Designing a nanobody against the ribosomal silencing factor RsfS

This site on RsfS, a ribosomal silencing factor from Clostridia, posed a problem of mixed chemistry. Aromatic and aliphatic side chains lay among charged ones, so a binder had to cover greasy surface without stranding polar groups away from water. All structures and outcomes here were computed, and none rested on a binding measurement.

Target sequence: MEKNDVLKQIIKSIDDKKAQDIVALDVQGISTFADYFVICTGSSNTQVKAIADNIEKELKEKSNLYAMRKEGYQQGHWVLLDYNNIIVHVFLPDDREFYDLERLWGDAKRLEIETILGE

Starting nanobody: QVQLVESGGGLVQAGGSLRLSCAASGRTFSIAAIGWFRQAPGKEREIVGAITWDRGSTYYADSVRGRVTISRDYAQNTVYLQMNSLKPEDTAVYYCAAAGREDVVGGPPDKIYTYWGQGTQVTVSS

Folding the sequences together gives this model.
């Protein structure tokens, strides 16, 4: 319903944990599963888990929203959080480079993170 | 939408080499990655390695690192698994599998492969 508010909360939660290379892709009309992909990098599996934890905490506390699906959390190499129309990917550097979702979805519009955060 | 056919399996002596092929057809434009998997009798299926379709970046499981090479031939839509220094414990059915670009966003690696070949038997004799 309030997609931009949820997207903003997710990106803010990621930024608060000092994730690297935050990217938001608008995949509306391109993907059959989602409207947006949010991609970021943690420098260690501990940071990857901490980023994912903060997203879940903030969305639960502020919006009473729960991920429909969480994958890869135990290993902390690539954590996926599925918020229905927003899919969040938290990667270690090597995993992000191998899968290269940004190139794979290169036809998607890249959103301006600064605009979303409302400087 | 993607069909995969493995070939090249067979019986080989320990220490020998074998090259498996995975021919892709159908909507091959949509392939993001091809993985090689194997399943020995009574064991769970395990990844051997993978290659990204466009970039050719490769990943190898620790159990086979240094003994296998994955490569591709764009002209023939074919991926190869070259196996060297084969051991009896490499005996298994080998599968290739494909992940499309929508599959990859469903992460993690063990759950993104949705198209599978029928498998080819590799038997390594002592």
């Amino acid at each position: 319903m309030e997609k931009n508010d949820v997207l903003k909360q997710i990106i803010k939660s990621i930024d608060d944990k000092k994730a690297q290379d935050i990217v938001a892709l608008d995949v509306q009309g391109i993907s059959t599963f989602a409207d947006y992909f949010v991609i970021c990098t943690g420098s260690s599996n501990t940071q990857v888990k901490a980023i994912a934890d903060n997203i879940e905490k903030e969305l639960k506390e502020k919006s009473n929203l729960y991920a429909m699906r969480k994958e890869g959390y135990q290993q902390g190499h690539w954590v996926l959080l599925d918020y229905n129309n927003i899919i969040v990917h938290v990667f270690l550097p090597d995993d992000r480079e191998f899968y290269d979702l940004e190139r794979l979805w290169g036809d998607a519009k890249r959103l301006e993170i600064e605009t979303i955060l409302g400087e | 939408q993607v069909q995969l056919v493995e070939s090249g399996g067979g019986l080989v002596q320990a220490g020998g080499s074998l090259r498996l092929s995975c021919a892709a057809s159908g909507r091959t434009f949509s392939i993001a990655a091809i993985g090689w998997f194997r399943q020995a009798p009574g064991k769970e299926r395990e990844i051997v390695g993978a290659i990204t379709w466009d970039r050719g970046s490769t990943y190898y499981a620790d159990s086979v690192r240094g003994r296998v090479t994955i490569s591709r031939d764009y002209a023939q839509n074919t991926v190869y698994l070259q196996m060297n220094s084969l051991k009896p414990e490499d005996t298994a059915v080998y599968y290739c599998a494909a992940a499309g670009r929508e599959d990859v966003v469903g992460g993690p690696p063990d759950k993104i492969y949705t198209y599978w070949g029928q498998g080819t038997q590799v038997t390594v004799s002592s």

Numbering ran sequentially along each chain, without an antibody scheme. At the start, the binder's CDR1 touched target Leu104, CDR2 gathered around target Phe98, and CDR3 spread over target Phe37, Trp78, Tyr99 and Trp105. Each step mutated the binder, starting from the best design so far.

Step 1 was T52F+E102F+V105L. Thr52 had rested on target Phe98, Glu102 had hydrogen-bonded to target Ser31 and Thr32, and Val105 had touched target Phe37 and Trp105. Compared with the starting design, the variant was predicted to bind worse. It could not be placed reliably, though phenylalanine could not have reproduced the glutamate's hydrogen bonds.

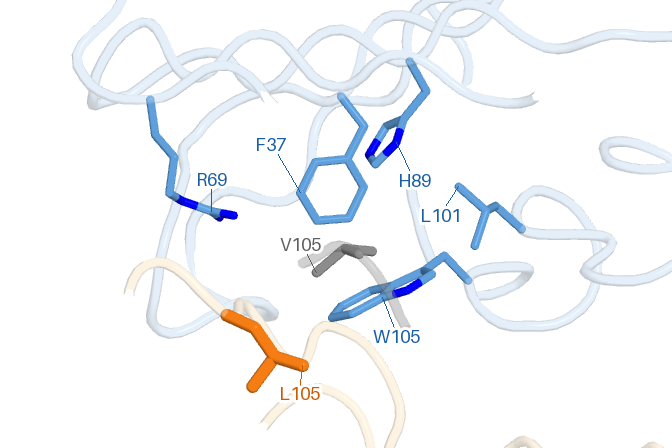
V105L laid onto the earlier pose, with the old side chain gray, the new one orange, and target residues including Phe37 and Trp105 blue. These views use one predicted model apiece and draw its polar contacts as dashes; the text follows the consensus of the predictions, so the two can differ.

Step 2 was G106K, at a glycine whose backbone had hydrogen-bonded to target Arg69. The modelled interface was better than the starting one, and the mutation was kept. Lys106 preserved that bond and leaned against target Phe33, while binder Glu102 gained packing with target Thr32. The lysine's long hydrocarbon stem probably helped by covering the aromatic ring.

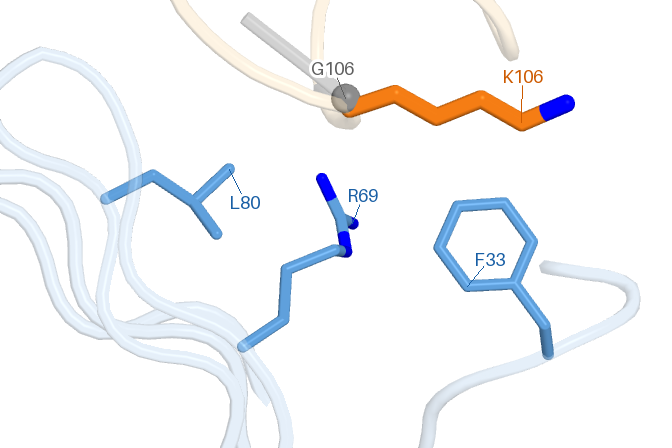
G106K with target Phe33, Arg69 and Leu80.

Step 3 tried A32G+E102L+G107Y. Ala32 had touched target Leu104, Glu102 had bonded to the backbone of target Thr32, and Gly107 had grazed target Trp78 and Leu80. The variant showed greatly reduced predicted binding and was dropped. No dependable pose emerged, leaving lost contacts and crowding by the tyrosine as guesses.

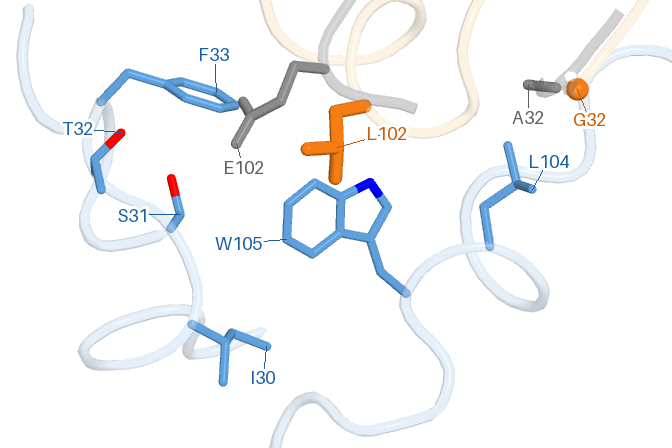
E102L and A32G with target Thr32, Phe33, Leu104 and Trp105.

Step 4 was R101P+E102V+Y113F. Arg101 had bonded to the backbone of target Leu104 and paired with target Asp107, Glu102 had held target Thr32, and Tyr113 had brushed target Tyr99. Together the mutations greatly weakened computed binding and were discarded. The pose was uncertain, but removing two polar attachments at once may have been costly.

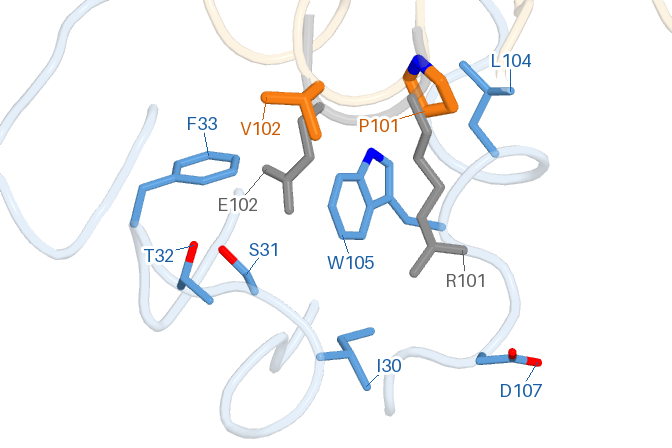
E102V and R101P with target Thr32, Leu104, Trp105 and Asp107.

Step 5 tried V105W alone. The valine had nestled among target Phe33, Phe37, Leu101 and Trp105. Set against the best design so far, the variant was predicted to bind worse and was left behind. Without a trustworthy pose, one could only suspect that the loop, as it was then held, accommodated the larger ring poorly.

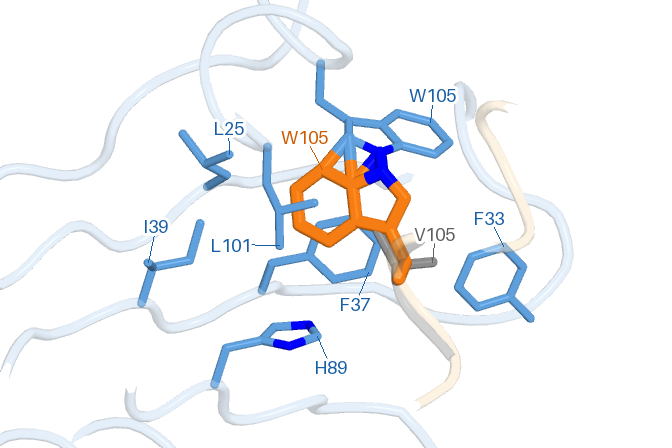
V105W with target Phe33, Phe37, Leu101 and Trp105.

Step 6 was Y59W+E102H+G107A. Tyr59 had lain against target Phe98, Glu102 against target Thr32, Phe33 and Trp105, and Gly107 just within reach of target Trp78 and Leu80. The computed interface was far worse than that of the best design so far, which stayed in place. No reliable structure was available to separate the three effects.

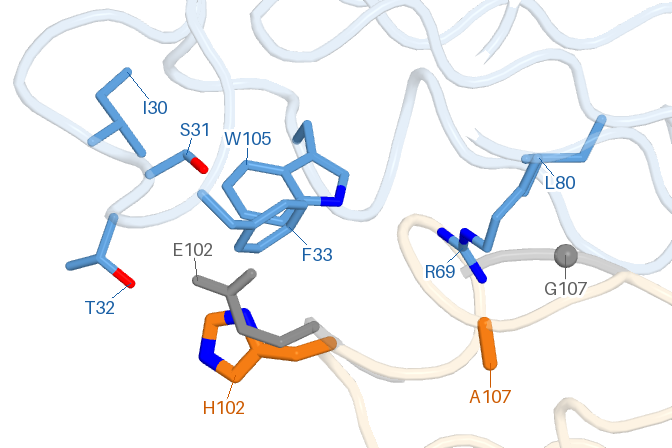
E102H and G107A with target Thr32, Phe33, Leu80 and Trp105.

Step 7 introduced S57D+P108A+K111N. Ser57 had skimmed target Phe98, Pro108 had met target Glu71 and Trp78, and Lys111 had also touched that glutamate. The variant showed much lower predicted binding and was set aside. Its placement was unresolved, although losing a positive charge and adding a negative one plausibly suited this rather acidic site poorly.

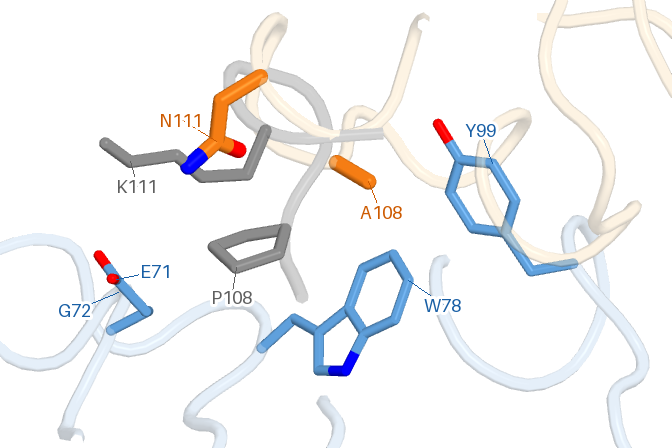
P108A and K111N laid onto the earlier pose, with target Glu71, Gly72, Trp78 and Tyr99.

Step 8 was R101M+P108H. Arg101 had engaged target Leu104, Trp105 and Asp107, while Pro108 had sat against target Glu71 and Trp78. The pair sharply weakened modelled binding and was not kept. No pose could be trusted, but methionine could not form the salt bridge, and replacing the proline may have loosened CDR3.

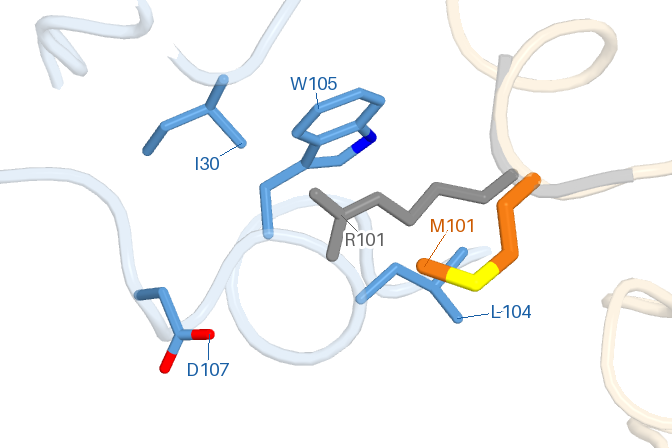
R101M with target Ile30, Leu104, Trp105 and Asp107.

Step 9 tried R55N+E102L. Arg55 had formed a salt bridge with target Asp100, close to the like charge of target Arg103, and Glu102 had bonded to target Thr32. In the computed comparison, binding was judged worse, so the best design so far stood. The geometry remained unsettled; any relief from repulsion was perhaps outweighed by lost polar contacts.

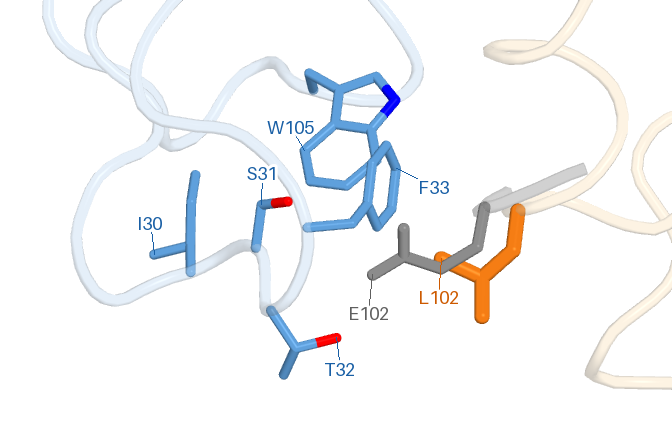
E102L with target Ser31, Thr32, Phe33 and Trp105.

Step 10 was A32Y+T52R+G100L. Ala32 had touched target Leu104 and Thr52 target Phe98, while Gly100 had no lasting partner. The predicted interface was far better than that of the best design so far, and all three mutations were carried forward. Tyr32 covered target Tyr99 and Leu104 and hydrogen-bonded to the former's backbone. Arg52 lay along target Phe98 and bonded to its backbone. Leu100 still made no steady contact.

Elsewhere, binder Ala33 reached target Phe98 and binder Tyr59 reached target Asp94 and Asp95, whereas binder Arg101 lost its hydrogen bond, its salt bridge and its packing with target Trp105. Longer side chains that both covered rings and reached the backbone probably helped, though no mutation was tested separately.

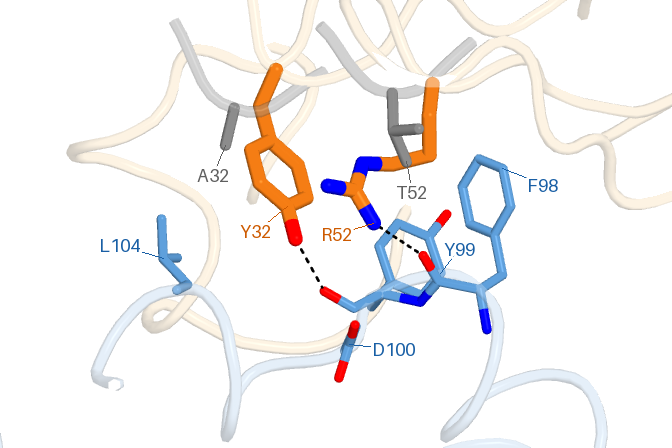
A32Y and T52R with target Phe98, Tyr99, Asp100 and Leu104.

Step 11 combined R101P+V105W. By then Arg101 only grazed target Leu104, and Val105 touched target Phe33 and Trp105. The variant showed greatly improved predicted binding and became the best design so far. Pro101 remained at the fringe of target Leu104, and the binder's new Trp105 settled against target Phe33 and Phe37. Binder Arg55 stopped packing against target Arg103.

Both mutations had appeared in losing variants, V105W on its own. Arg101 now had little to lose, and the proline or the intervening mutations may have positioned the loop so that tryptophan could fit among the target's rings.

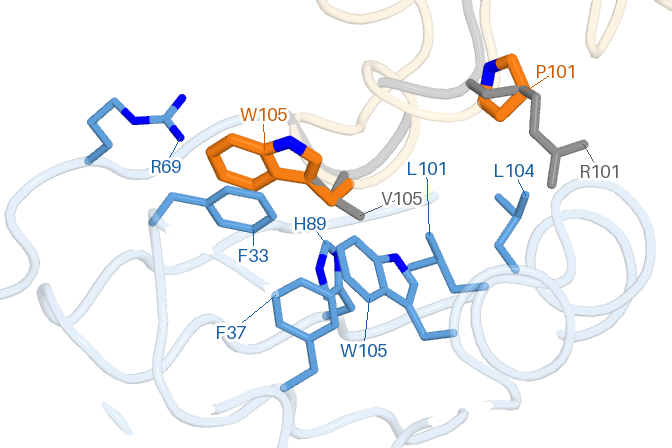
V105W and R101P with target Phe33, Phe37, Leu104 and Trp105.

Step 12 was Y32N+I51F+S57D. Tyr32 had engaged target Tyr99 and Leu104, while Ile51 and Ser57 had scarcely reached target Phe98. These mutations greatly weakened predicted binding and were dropped. Asn32 merely brushed target Leu104, and the other two stayed marginal, although binder Lys106 recovered a backbone bond to target Arg69 that had lapsed. Losing the tyrosine's reach and surface was the likeliest cause.

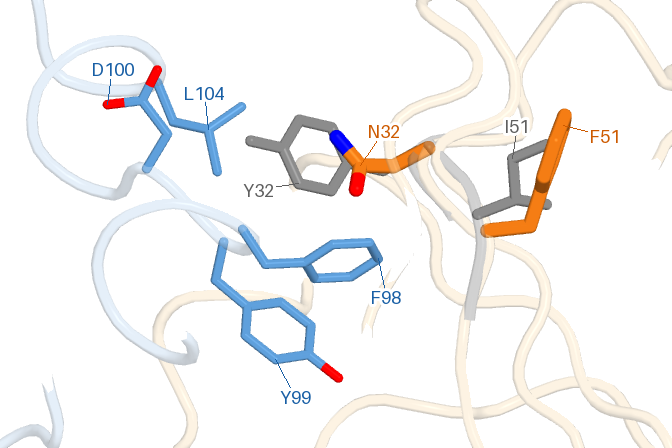
Y32N and I51F with target Phe98, Tyr99 and Leu104.

Step 13 tried Y32R+R55D+P109Q. Tyr32 had covered target Tyr99 and Leu104, Arg55 had paired with target Asp100, and Pro109 had rested on target Trp78. Weighed against the best design so far, the variant was predicted to bind far worse and was discarded. Arg32 kept the backbone bond to target Tyr99 but not the packing against it, Asp55 had no steady partner, and Gln109 turned to target Asp95 and Tyr99. Binder Tyr59 and Arg65 also lost contacts with target Asp94. Poorer ring coverage and broken salt bridges probably both contributed.

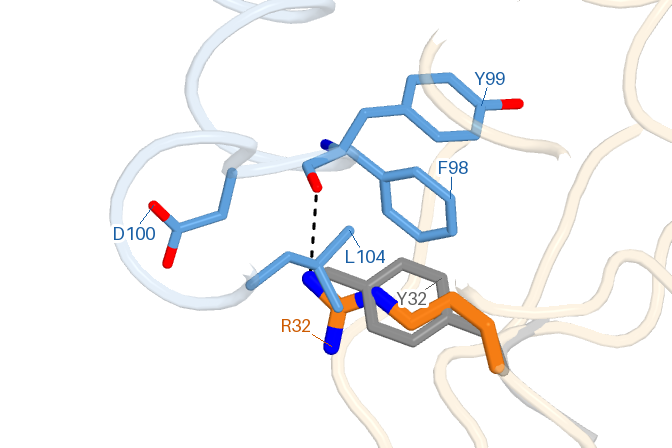
Y32R with target Phe98, Tyr99, Asp100 and Leu104.

Step 14 was T58D+P101D, at residues that had only lightly touched target Phe98 and Leu104, respectively. The modelled interface was far worse, and the best design so far remained. Both aspartates stayed peripheral; binder Val104 lost target Tyr99, and binder Lys106 regained its bond to target Arg69. These contacts did not explain so large a drop, which might have reflected added negative charge or a looser loop.

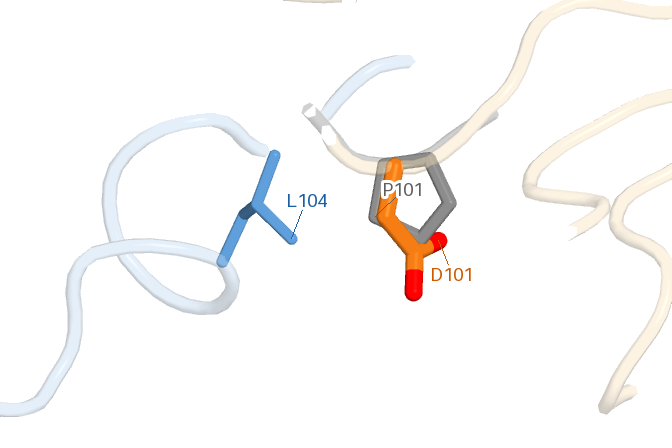
P101D with target Leu104.

Step 15 introduced R52P+Y59R. Arg52 had bonded to the backbone of target Phe98, and Tyr59 to target His77 and Asp95. The variant showed much reduced computed binding and was not kept. Pro52 still touched target Phe98 but made no hydrogen bond. Arg59 formed a salt bridge with target Asp95, while binder Arg55 and Arg65 lost theirs. One new ion pair apparently could not replace the wider polar network.

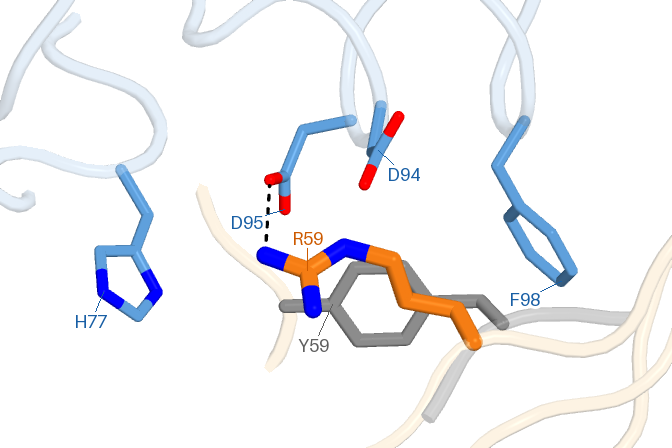
Y59R with target His77, Asp94, Asp95 and Phe98.

Step 16 was I51V, at a residue on the margin of target Phe98. The mutation left predicted binding about as it was and was not adopted. Val51 was equally marginal, suggesting that the missing methyl group mattered little. The salt bridge from binder Arg65 to target Asp94 disappeared without evident cost, so it was probably dispensable.

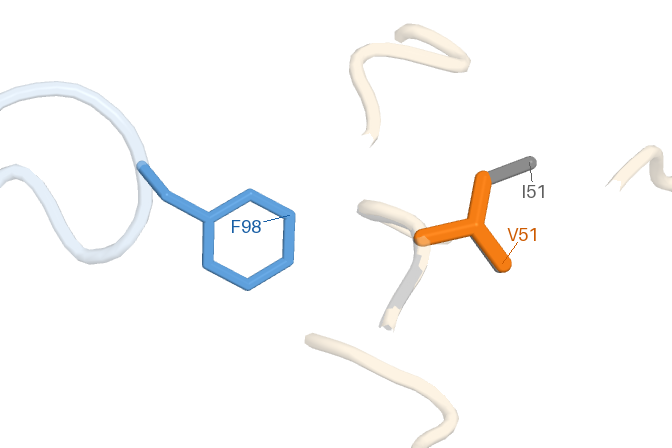
I51V with target Phe98.

Step 17 tried A50D+Y59F+G107I. Ala50 had sat against target Phe98, Tyr59 had bonded to target His77 and Asp95, and Gly107 had grazed target Trp78 and Leu80. Against the best design so far, predicted binding was judged far worse, and the variant was dropped. No reliable pose was found. A charge beside a hydrophobic ring, a missing hydroxyl and a crowded loop were all possible causes.

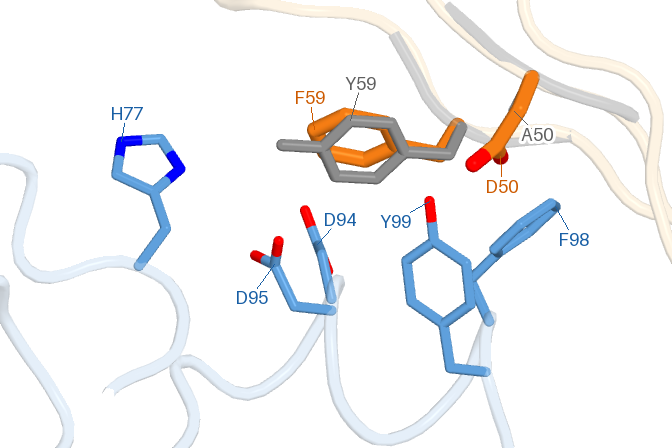
Y59F and A50D laid onto the earlier pose, with target His77, Asp95 and Phe98.

The overall best design came from step 11 and carried A32Y+T52R+G100L+R101P+V105W+G106K. It was predicted to bind far better than the start, with a confidently modelled interface.

Final sequence: QVQLVESGGGLVQAGGSLRLSCAASGRTFSIYAIGWFRQAPGKEREIVGAIRWDRGSTYYADSVRGRVTISRDYAQNTVYLQMNSLKPEDTAVYYCAAALPEDVWKGPPDKIYTYWGQGTQVTVSS

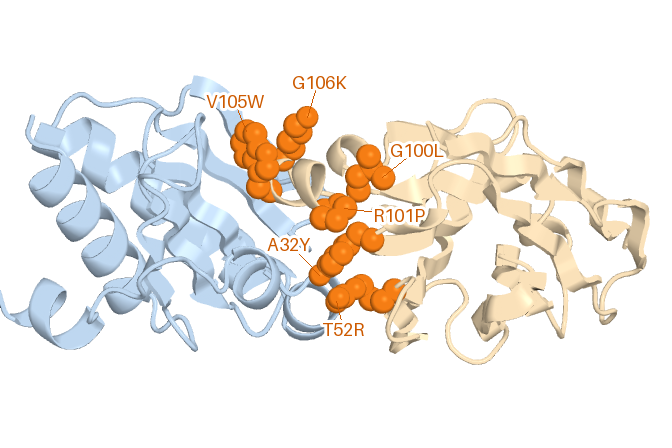
The whole final complex, with the target pale blue, the binder pale orange and the side chains that differ from the start as orange spheres.

The predictions favored a binder that covered the target's aromatic rings while hydrogen-bonding beside them. Around target Phe98 and Tyr99, that meant tyrosine at binder position 32 and arginine at 52, both long enough to reach the backbone, with small alanines at 33 and 50. At the acidic edge, binder Tyr59 offered its hydroxyl to target His77 and Asp95, and binder Arg55 paired with target Asp100.

In CDR3, the favored side chains were largely hydrophobic: Val104, Ile112 and Tyr113 around target Tyr99, prolines at 108 and 109 on target Trp78, and tryptophan at 105 against target Phe33 and Phe37. That tryptophan was favored only alongside binder Pro101 and the step 10 mutations. Lysine at 106 was the only gain isolated by a single mutation, though its contacts did not persist in the final model.

The predictions disfavored variants that added aspartate to the binder, removed its CDR3 prolines, enlarged Gly107 or replaced Glu102. Those mutations always came with others, so each warning remained tentative, especially for Glu102, which was not among the final contacts.